Modelled mutations in a nanobody against AlkB

The target was the alpha-ketoglutarate-dependent dioxygenase AlkB, from bacteria.

Target sequence: MSEQPSLDFRDAEGAHFPSADGLANAAVPEIQGLEYLPDFLSPAEQQRALESIDRSDWMSTLERAVQHYGWRYDYRSRVVTSDMRIGPLPDWLADLAQRLYKETGAFDRVPDQAIVNEYTAGQGIAMHIDRHCFGDAVATISLGDTWLMDFRPLRANRSATVHMALAQGSALILTNDARYRWLHGIAKRRRERLQHGGWRPRARRVSVTFRTVLL

Starting nanobody, numbered sequentially from its first residue: QVQLQESGGGSVQPGGSLTLSCAASGYSLRWFLLGWFRQAPGKENEGVAAILPRDGSTTYADSVKGRFTISRDNAKDTVYLRMNSLKPEDTAIYYCASKRVYISALDPKIYWGQGTQVTVSS

Co-folded model of the target and the binder:
């Protein structure tokens, strides 16, 4: 009954990722299992999320400020045990977790863990792969300023590092190779290089990362 | 995983109007490029209209510009084709189609509905 159409969706496709706020070397890299959903949150939704975040307590480290939800994750531990449970996600995070589950199809169940990171100029997070105590999908919602995230294949040297911009309101989803075969991180920089020359100082970035915890 | 179902086809007189609907189940259509295609008897399949997921920009085949309007309702996971000023040459089976976008390693797969007949005759 159905036949393959001859129409070329390429001319009408919205596959073009949005601009990277003028940042150099910021095109979305070709990585299996990487999805980048621009405007996942509307500006009003972004503002409400930031208000909820800023009303909550921070745990400050030398690297960044953090809020833990659902489960407390200790980076020294290789596993998560039941005594690390904090409780259910607060309503505003639970709503976002539900949206990620329904809209992406990447999660096998609604995420039950979230971590909020705040970065200011000079801060970052070292290149890593999220530990196997978390499920097959990781999602990050970006708020505030646009920063570059770095990606590098596990067995490649640093010259193979590629970058992409994480714009406010976006959702980044890592599955398959993007989840397990590529390191990701944010370099400790005070500025971002502009596409046409010059530099822009980094302003505040906030991220909300959602995962499922495996016991 | 995306399942598409068209409705709204039928017979009309020349100059008449119809609105086709295509409802999705599975995942949100919000992140899909959506379109309508048609195949007239003895003719090749042709794209009719497409609508982008992000800003809702549309593209139309020259033969339908000004007469057809594609729209989407993401809350209902439904895409529409409003067809006005219908002509006998618009007679065809109309198919809803979708393509997953915003994945960095492109997936060429297009998801098709089963089709709905539109007949424009005196």
């Amino acid at each position: 009954m159905s036949e393959q159409p001859s129409l070329d969706f390429r001319d009408a496709e919205g596959a073009h990722f949005p601009s990277a706020d003028g940042l150099a070397n910021a095109a979305v890299p070709e990585i299996q299992g990487l999805e980048y959903l621009p405007d996942f949150l509307s500006p009003a939704e972004q503002q409400r999320a930031l208000e909820s975040i800023d009303r909550s307590d921070w745990m400050s480290t030398l690297e960044r400020a953090v809020q833990h939800y659902g489960w407390r994750y200790d980076y020294r531990s290789r596993v998560v045990t039941s005594d690390m449970r904090i409780g259910p996600l607060p309503d505003w995070l639970a709503d976002l977790a539900q949206r990620l589950y329904k809209e992406t199809g990447a999660f096998d169940r609604v995420p039950d863990q979230a971590i909020v990171n705040e970065y200011t100029a000079g801060q970052g997070i070292a290149m890593h792969i999220d530990r196997h105590c978390f499920g097959d999908a990781v999602a990050t919602i970006s708020l505030g300023d646009t920063w570059l995230m770095d990606f590098r294949p596990l067995r490649a040297n640093r010259s193979a590092t590629v970058h992409m911009a994480l714009a406010q309101g976006s959702a980044l989803i890592l599955t398959n190779d993007a989840r397990y075969r590529w390191l990701h991180g944010i370099a400790k920089r005070r500025r971002e290089r502009l596409q046409h020359g010059g530099w822009r100082p980094r302003a505040r970035r906030v991220s909300v990362t959602f995962r499922t915890v495996l016991l | 995983q995306v399942q598409l179902q068209e409705s709204g086809g039928g017979s009309v007189q020349p100059g008449g109007s119809l609105t086709l609907s295509c409802a999705a189940s599975g995942y949100s259509l919000r992140w899909f490029l959506l379109g309508w295609f048609r195949q007239a008897p003895g003719k090749e399949n042709e794209g009719v209209a497409a609508i982008l997921p992000r800003d809702g920009s549309t593209t139309y085949a020259d033969s339908v510009k000004g007469r057809f309007t594609i729209s989407r309702d993401n809350a209902k996971d439904t895409v529409y084709l409003r067809m006005n000023s219908l002509k006998p040459e618009d007679t065809a089976i109309y198919y809803c189609a979708s393509k997953r976008v915003y994945i960095s390693a492109l997936d060429p797969k297009i998801y098709w509905g089963q089709g709905t007949q539109v007949t424009v005759s005196s």

All structures and all outcomes described here were computed, and none was measured.

Were the binder to take on I51G + V101R + A105R, the predicted result would be an improvement in binding, and this triple mutant became the template. Val101 and Ala105, both in CDR3, had only grazed the target, at Ala15 and at Glu30, Ile31 and Gln32 respectively. Arg101 formed a salt bridge with the target's Asp11. Arg105 formed another with Glu30, packed against it and hydrogen-bonded to it through its own backbone. The likely reason is charge, since two positive side chains now faced acidic residues. Position 51, in CDR2, had no steady contact before or after, so its share is unknown.

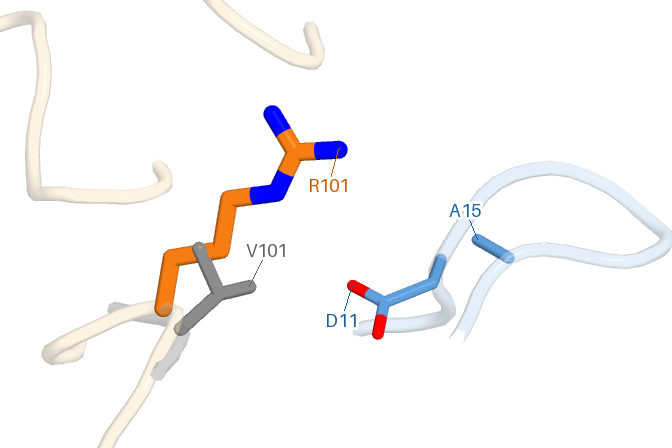
V101R in close-up, with the old side chain in gray, the new one in orange and the target's Asp11 and Ala15 in blue. Here and below, any dashes link polar atoms that lie close in one sampled model; the discussion ignores those that don't recur across predictions.

In the next round, the R54L + S98D mutant looked, in the predictions, like a large step backward, and the template was kept. Arg54 of CDR2 had lightly touched the target's Pro38 and Asp39, and Ser98 of CDR3 had brushed Phe9. With both mutations the model no longer settled on a reliable placement, so no new contacts could be read. Leucine carries no charge to offer Asp39, which may have contributed.

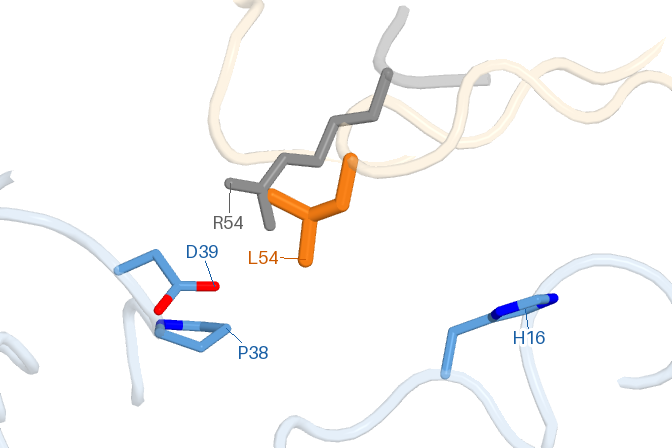
R54L in close-up, with the target's His16, Pro38 and Asp39.

Relative to the template, G26A + R54W + L106W made the binder a far poorer predicted binder of the target, and the mutations were dropped. Gly26, in CDR1, had lain at the edge of the target's Tyr101, Lys102, Thr104 and Gly105. Arg54 had kept its light contact with Pro38 and Asp39, while Leu106 of CDR3 had packed on Glu30, Ile31 and Gln32. The triple mutant gave no trustworthy complex. Tryptophan is much bulkier than leucine and may not have fitted at position 106, but the three changes cannot be separated.

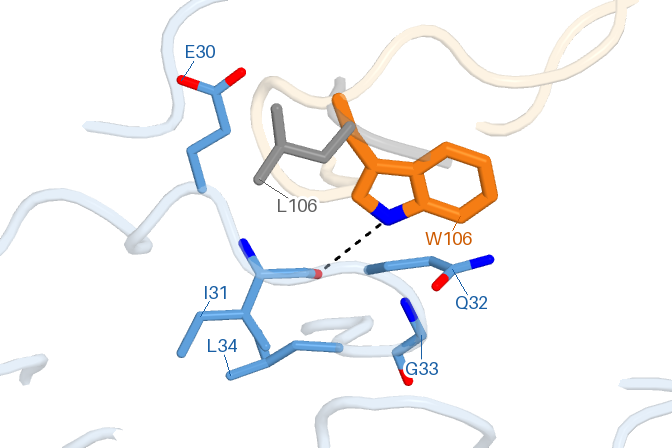
L106W in close-up, with the target's Glu30, Ile31, Gln32, Gly33 and Leu34.

One would expect the W31F + R101V variant, compared with the template, to bind the target much more weakly, and the template stayed as it was. Trp31 of CDR1 had packed on the target's Leu37, Pro38, Phe40 and Glu103 and hydrogen-bonded to Glu103. Arg101 had held its salt bridge with Asp11. The model lost confidence in the complex. Phenylalanine is greasy but cannot form the hydrogen bond, and valine cannot replace the charge, so either change may have been costly.

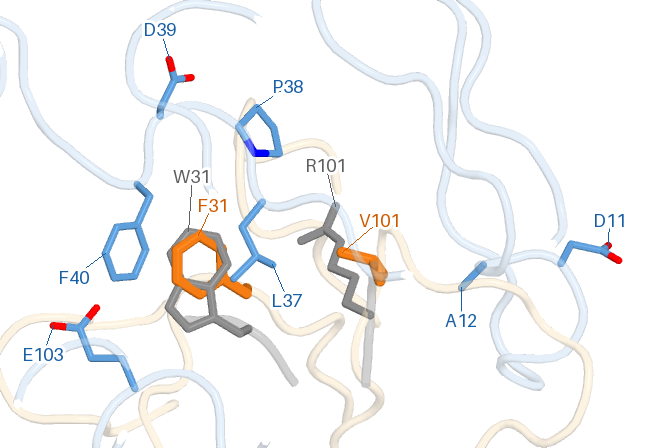
W31F and R101V in close-up, with target residues including Asp11, Leu37, Pro38, Phe40 and Glu103.

Were the binder to take on R30M + L33W + I110S, the predicted result would be a large loss of binding, and the template was again retained. Arg30 of CDR1 had hydrogen-bonded to the backbone of the target's Asp39, although it also lay near the like-charged Arg99. Leu33, in the same loop, had packed on Phe9, and Ile110 of CDR3 had no steady contact. No dependable arrangement remained. Methionine removes the polar, charged group of Arg30, a plausible part of the loss.

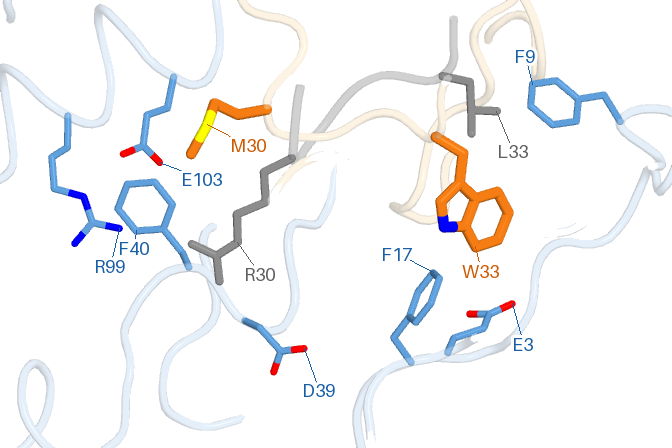
L33W and R30M in close-up, with target residues including Phe9, Asp39, Phe40, Arg99 and Glu103.

The following round tested G26D + I103V, and in the predictions this mutant looked like a large step backward, so it was not carried forward. Here the complex was still placed. Val103, in CDR3, packed on the target's Glu35 just as Ile103 had. Asp26 lost the light contacts of Gly26, and the backbone-to-backbone hydrogen bond between the binder's Ser28 and the target's Glu103 disappeared. These small differences do not fully explain so large a drop.

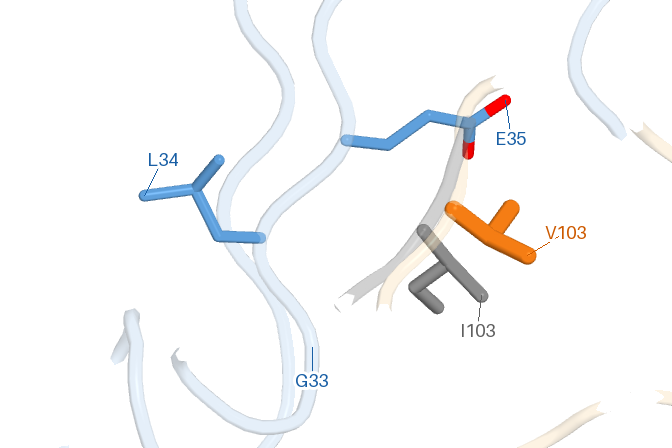
I103V in close-up, with the target's Gly33, Leu34 and Glu35.

Relative to the template, L34M + L52F made the binder a better predicted binder of the target, and both mutations entered the new template. Leu52 of CDR2 had made no steady contact, whereas Phe52 packed on the target's Glu3, Gln4 and Pro5. Met34, in CDR1, grazed Phe9 as Leu34 had. In CDR3, Ile103 gained packing on Gly33 and Ser104 on Glu30 and Ile31, while Arg101 gave up its salt bridge with Asp11 and now formed one with Glu3. The larger aromatic surface at position 52 is the likeliest contributor, though it was not tested alone.

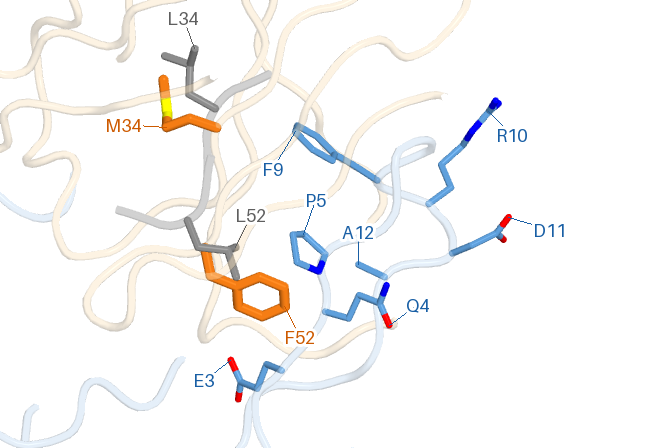
L52F and L34M in close-up, with target residues including Glu3, Gln4, Pro5 and Phe9.

One would expect the R30K + S104L + R105K variant, compared with the template, to bind the target far more weakly; the template was unchanged. Ser104 had hydrogen-bonded to Glu30 and to the backbone of Ile31, and had paired backbone to backbone with Leu34. Arg105 had its salt bridge and backbone hydrogen bond to Glu30, and Arg30 its bond to the backbone of Asp39. None of this could be traced in the mutant, whose pose was unreliable. Both lysines preserved the positive charge, so the nonpolar leucine at 104, unable to hydrogen-bond through its side chain, is the more obvious suspect.

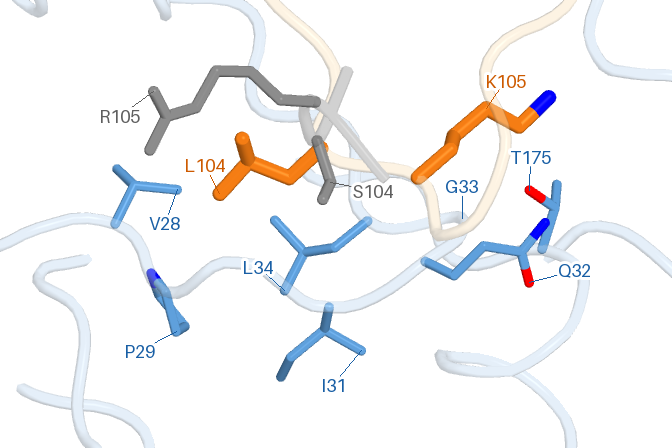
S104L and R105K, with the variant laid onto the earlier design's pose, near target residues including Pro29, Ile31, Gln32 and Leu34.

Were the binder to take on R101S + I103T, the predicted result would be a large loss of binding, and neither mutation was kept. Ser101 had no steady contact, where Arg101 had bridged to the target's Glu3 and packed on Ala15. Thr103 kept its packing on Glu35 and gained a hydrogen bond to the backbone of Leu34, but lost Gly33. Elsewhere, Arg54 lost its hydrogen bond to the backbone of Pro38, Leu106 its packing on Ile31, and Asp107 its hydrogen bond to Gln32. The missing charge at 101 probably mattered, since serine is too short and neutral to replace it.

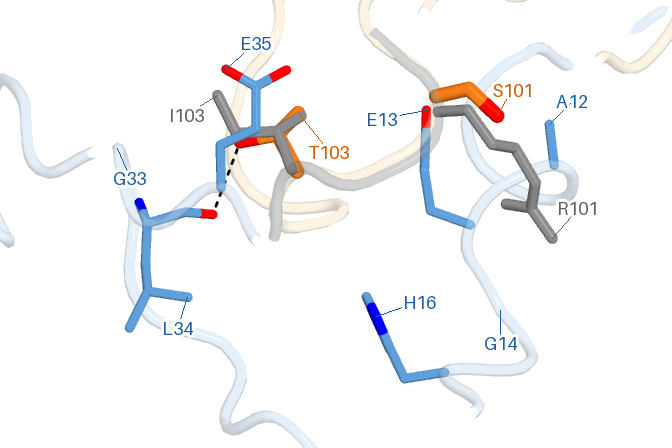
I103T and R101S in close-up, with target residues including His16, Gly33, Leu34 and Glu35.

In the round that combined F32H + T58I + R105H, the mutant looked, in the predictions, like a step backward, and the template stood. His105 packed on the target's Gln32 but lost every contact that Arg105 had made with Glu30. His32 lost the light touch of Phe32 on Glu103 and Thr104, and Ile58 of CDR2 still only skimmed the target near Pro5. Ser104 also lost its hydrogen bond to Glu30, though it gained others to the backbone of Pro29 and Leu34. The loss of the salt bridge at 105 is a reasonable, unproven explanation.

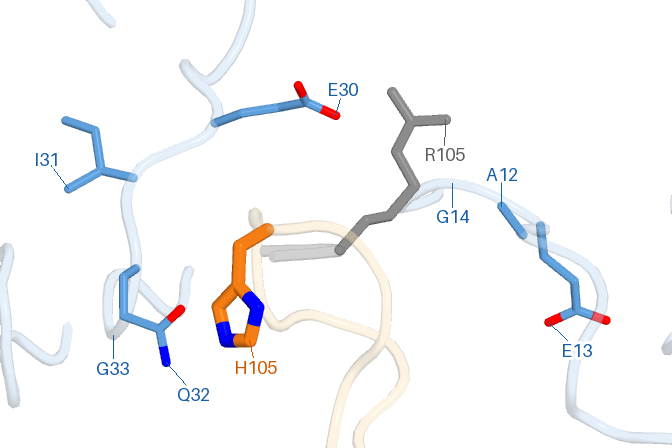
R105H in close-up, with target residues including Glu30, Ile31, Gln32 and Gly33.

Relative to the template, F52R + K99R made the binder a far poorer predicted binder of the target, and the template was retained. Phe52 had packed on Glu3, Gln4 and Pro5, and Lys99 of CDR3 on Phe9. The double mutant had no pose that could be relied on. An arginine near Glu3 might seem favorable, but it lacks the aromatic surface of phenylalanine, which may have counted for more.

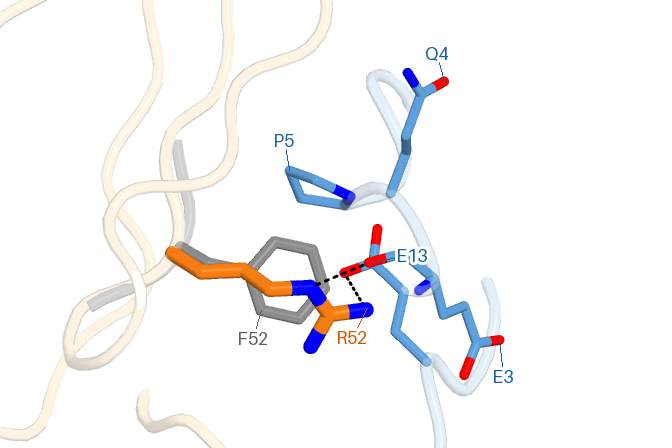
F52R in close-up, with the target's Glu3, Gln4, Pro5 and Glu13.

One would expect the F32L + K99M variant, compared with the template, to bind the target more tightly, and it became the new template. Met99 kept the packing on the target's Phe9 and extended it to Ala12. Leu32 had no steady contact, Phe32 having only touched Glu103 and Thr104. Tyr27 of CDR1 gained a hydrogen bond to Glu35 and packing on Glu35 and Thr104. Against this, Trp31 lost its hydrogen bond to Glu103, and Arg54 and Arg100 lost theirs to the backbone of Pro38 and Thr104. An uncharged side chain probably suits Phe9 and Ala12 better than lysine.

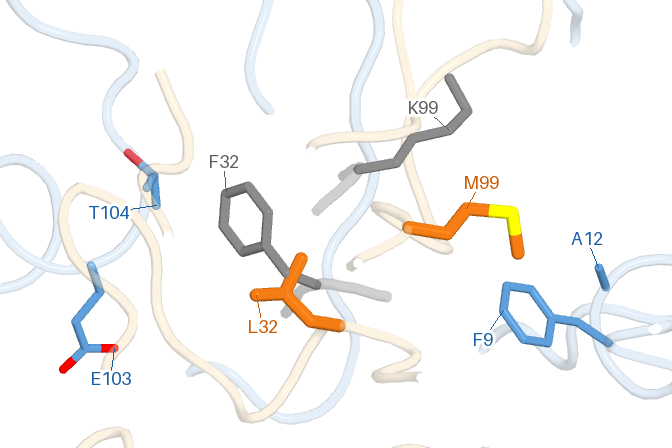
K99M and F32L in close-up, with the target's Phe9, Ala12, Glu103 and Thr104.

Were the binder to take on Y27H + Y102R + I110A, the predicted result would be a large loss of binding, and the template was kept. Tyr102 of CDR3 had packed on the target's Phe17, Leu37 and Pro38 and paired with Tyr36 through the backbone. Tyr27 had its new contacts with Glu35 and Thr104, while Ile110 had merely brushed Gln4. The mutant complex could not be placed with confidence. A charged arginine is a poor match for the nonpolar surface beneath Tyr102, which may explain part of the result.

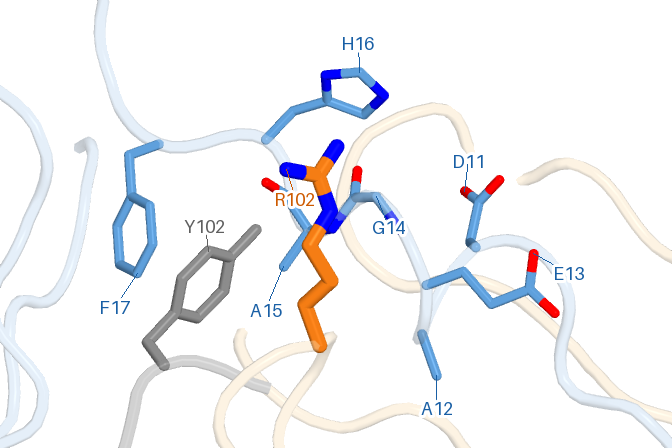
Y102R, with the variant laid onto the earlier design's pose, near target residues including Ala15, His16 and Phe17.

The S104Y + I110L mutant, tried next, looked in the predictions like a large step backward and was set aside. Ser104 had hydrogen-bonded to Glu30 and to the backbone of Ile31, besides its backbone pairing with Leu34. Ile110 still had only its slight contact with Gln4. No credible pose emerged. Tyrosine can also form hydrogen bonds, so its much greater size is the likelier difficulty at 104.

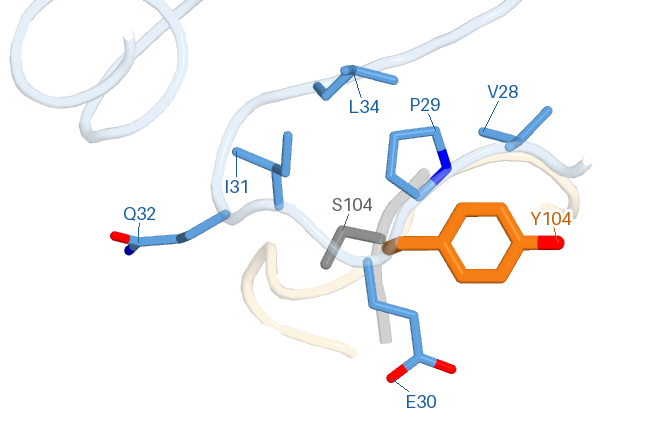
S104Y in close-up, with target residues including Glu30, Ile31, Gln32 and Leu34.

Relative to the template, A97L + L106P made the binder a far poorer predicted binder of the target, and the template did not change. Leu106 had packed on the target's Ile31 and Gln32, while Ala97, also in CDR3, had no steady contact. The model could not place the mutant reliably. Proline is smaller and stiffer than leucine and may have disturbed this stretch of the loop, though A97L cannot be excluded as a cause.

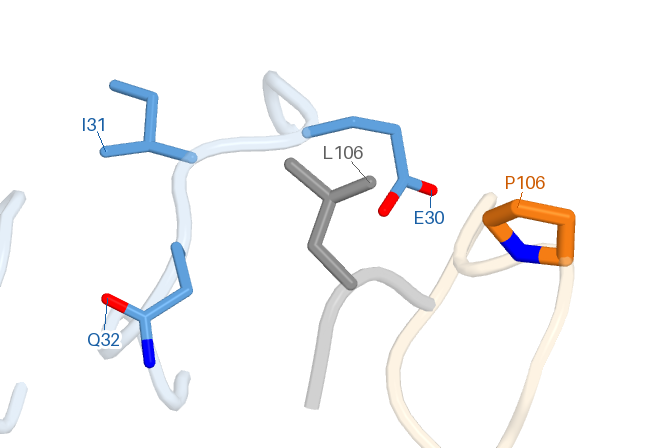
L106P, with the variant laid onto the earlier design's pose, near the target's Glu30, Ile31 and Gln32.

One would expect the R105V + D107H variant, compared with the template, to bind the target more weakly, and it was not adopted. Val105 only skimmed Glu13 and Glu30, losing the salt bridge of Arg105. His107 had no steady contact, whereas Asp107 had packed on Gln32 and hydrogen-bonded to it and to the backbone of Gly33. The whole pose shifted: Ala50 and Phe52 gained packing on the target's first residues, but Tyr102 lost Leu37 and Leu106 lost Ile31 and Gln32. The loss of charged and polar groups at 105 and 107 is the probable cause.

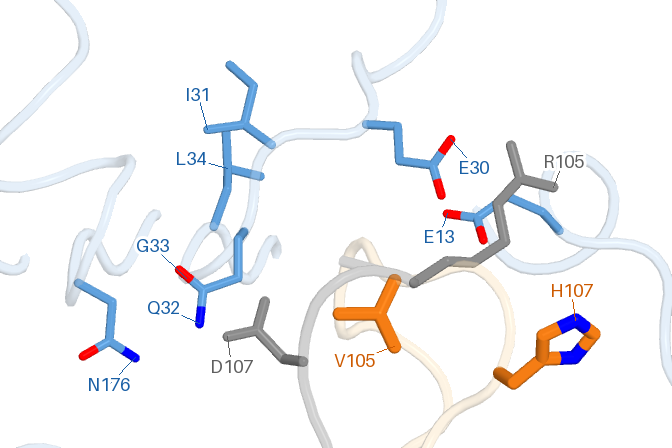
R105V and D107H in close-up, with target residues including Glu30, Ile31, Gln32 and Gly33.

The best design overall was therefore the template left by F32L + K99M. It differed from the starting nanobody by I51G, V101R, A105R, L34M, L52F, F32L and K99M, and was predicted, with a confident interface, to bind far better than the start.

Final design: QVQLQESGGGSVQPGGSLTLSCAASGYSLRWLLMGWFRQAPGKENEGVAAGFPRDGSTTYADSVKGRFTISRDNAKDTVYLRMNSLKPEDTAIYYCASMRRYISRLDPKIYWGQGTQVTVSS

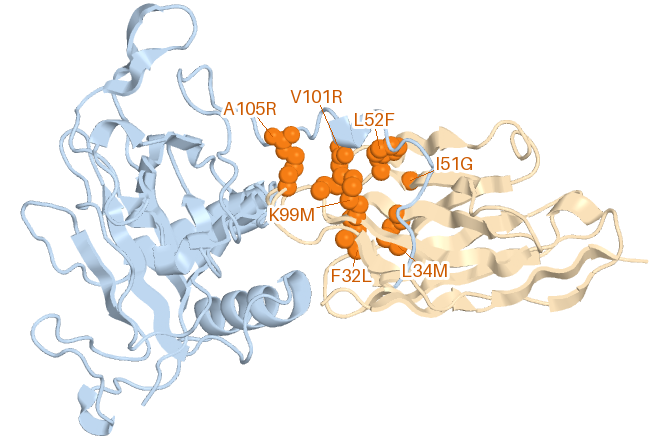
The whole final complex, with the target in pale blue, the binder in pale orange and the side chains that differ from the start as orange spheres.

Taken together, the predictions favored a binder whose CDR3 matched the stretch of AlkB from Glu30 to Pro38. Position 105 called for arginine to meet Glu30; histidine, valine and lysine all came in losing combinations. Position 104 favored a small, polar serine, and neither leucine nor tyrosine served there. Leucine at 106 and aspartate at 107 completed this contact with Ile31, Gln32 and Gly33. At 102, tyrosine covered Phe17, Leu37 and Pro38, where a charge is best avoided. Trp31 supported the same region from CDR1, and Arg30 and Arg54 served the area around Asp39.

The other side of the interface lay near the start of the target chain. There the predictions favored an aromatic residue at 52, against Glu3, Gln4 and Pro5, and an uncharged, flexible methionine at 99, against Phe9 and Ala12. Arginine at 101 suited the nearby acids, Asp11 and Glu3, better than valine or serine appeared to. Isoleucine at 103 was best left alone, although the contacts did not show why. Every round changed at least two residues, so these preferences remain inferences about positions, not isolated effects.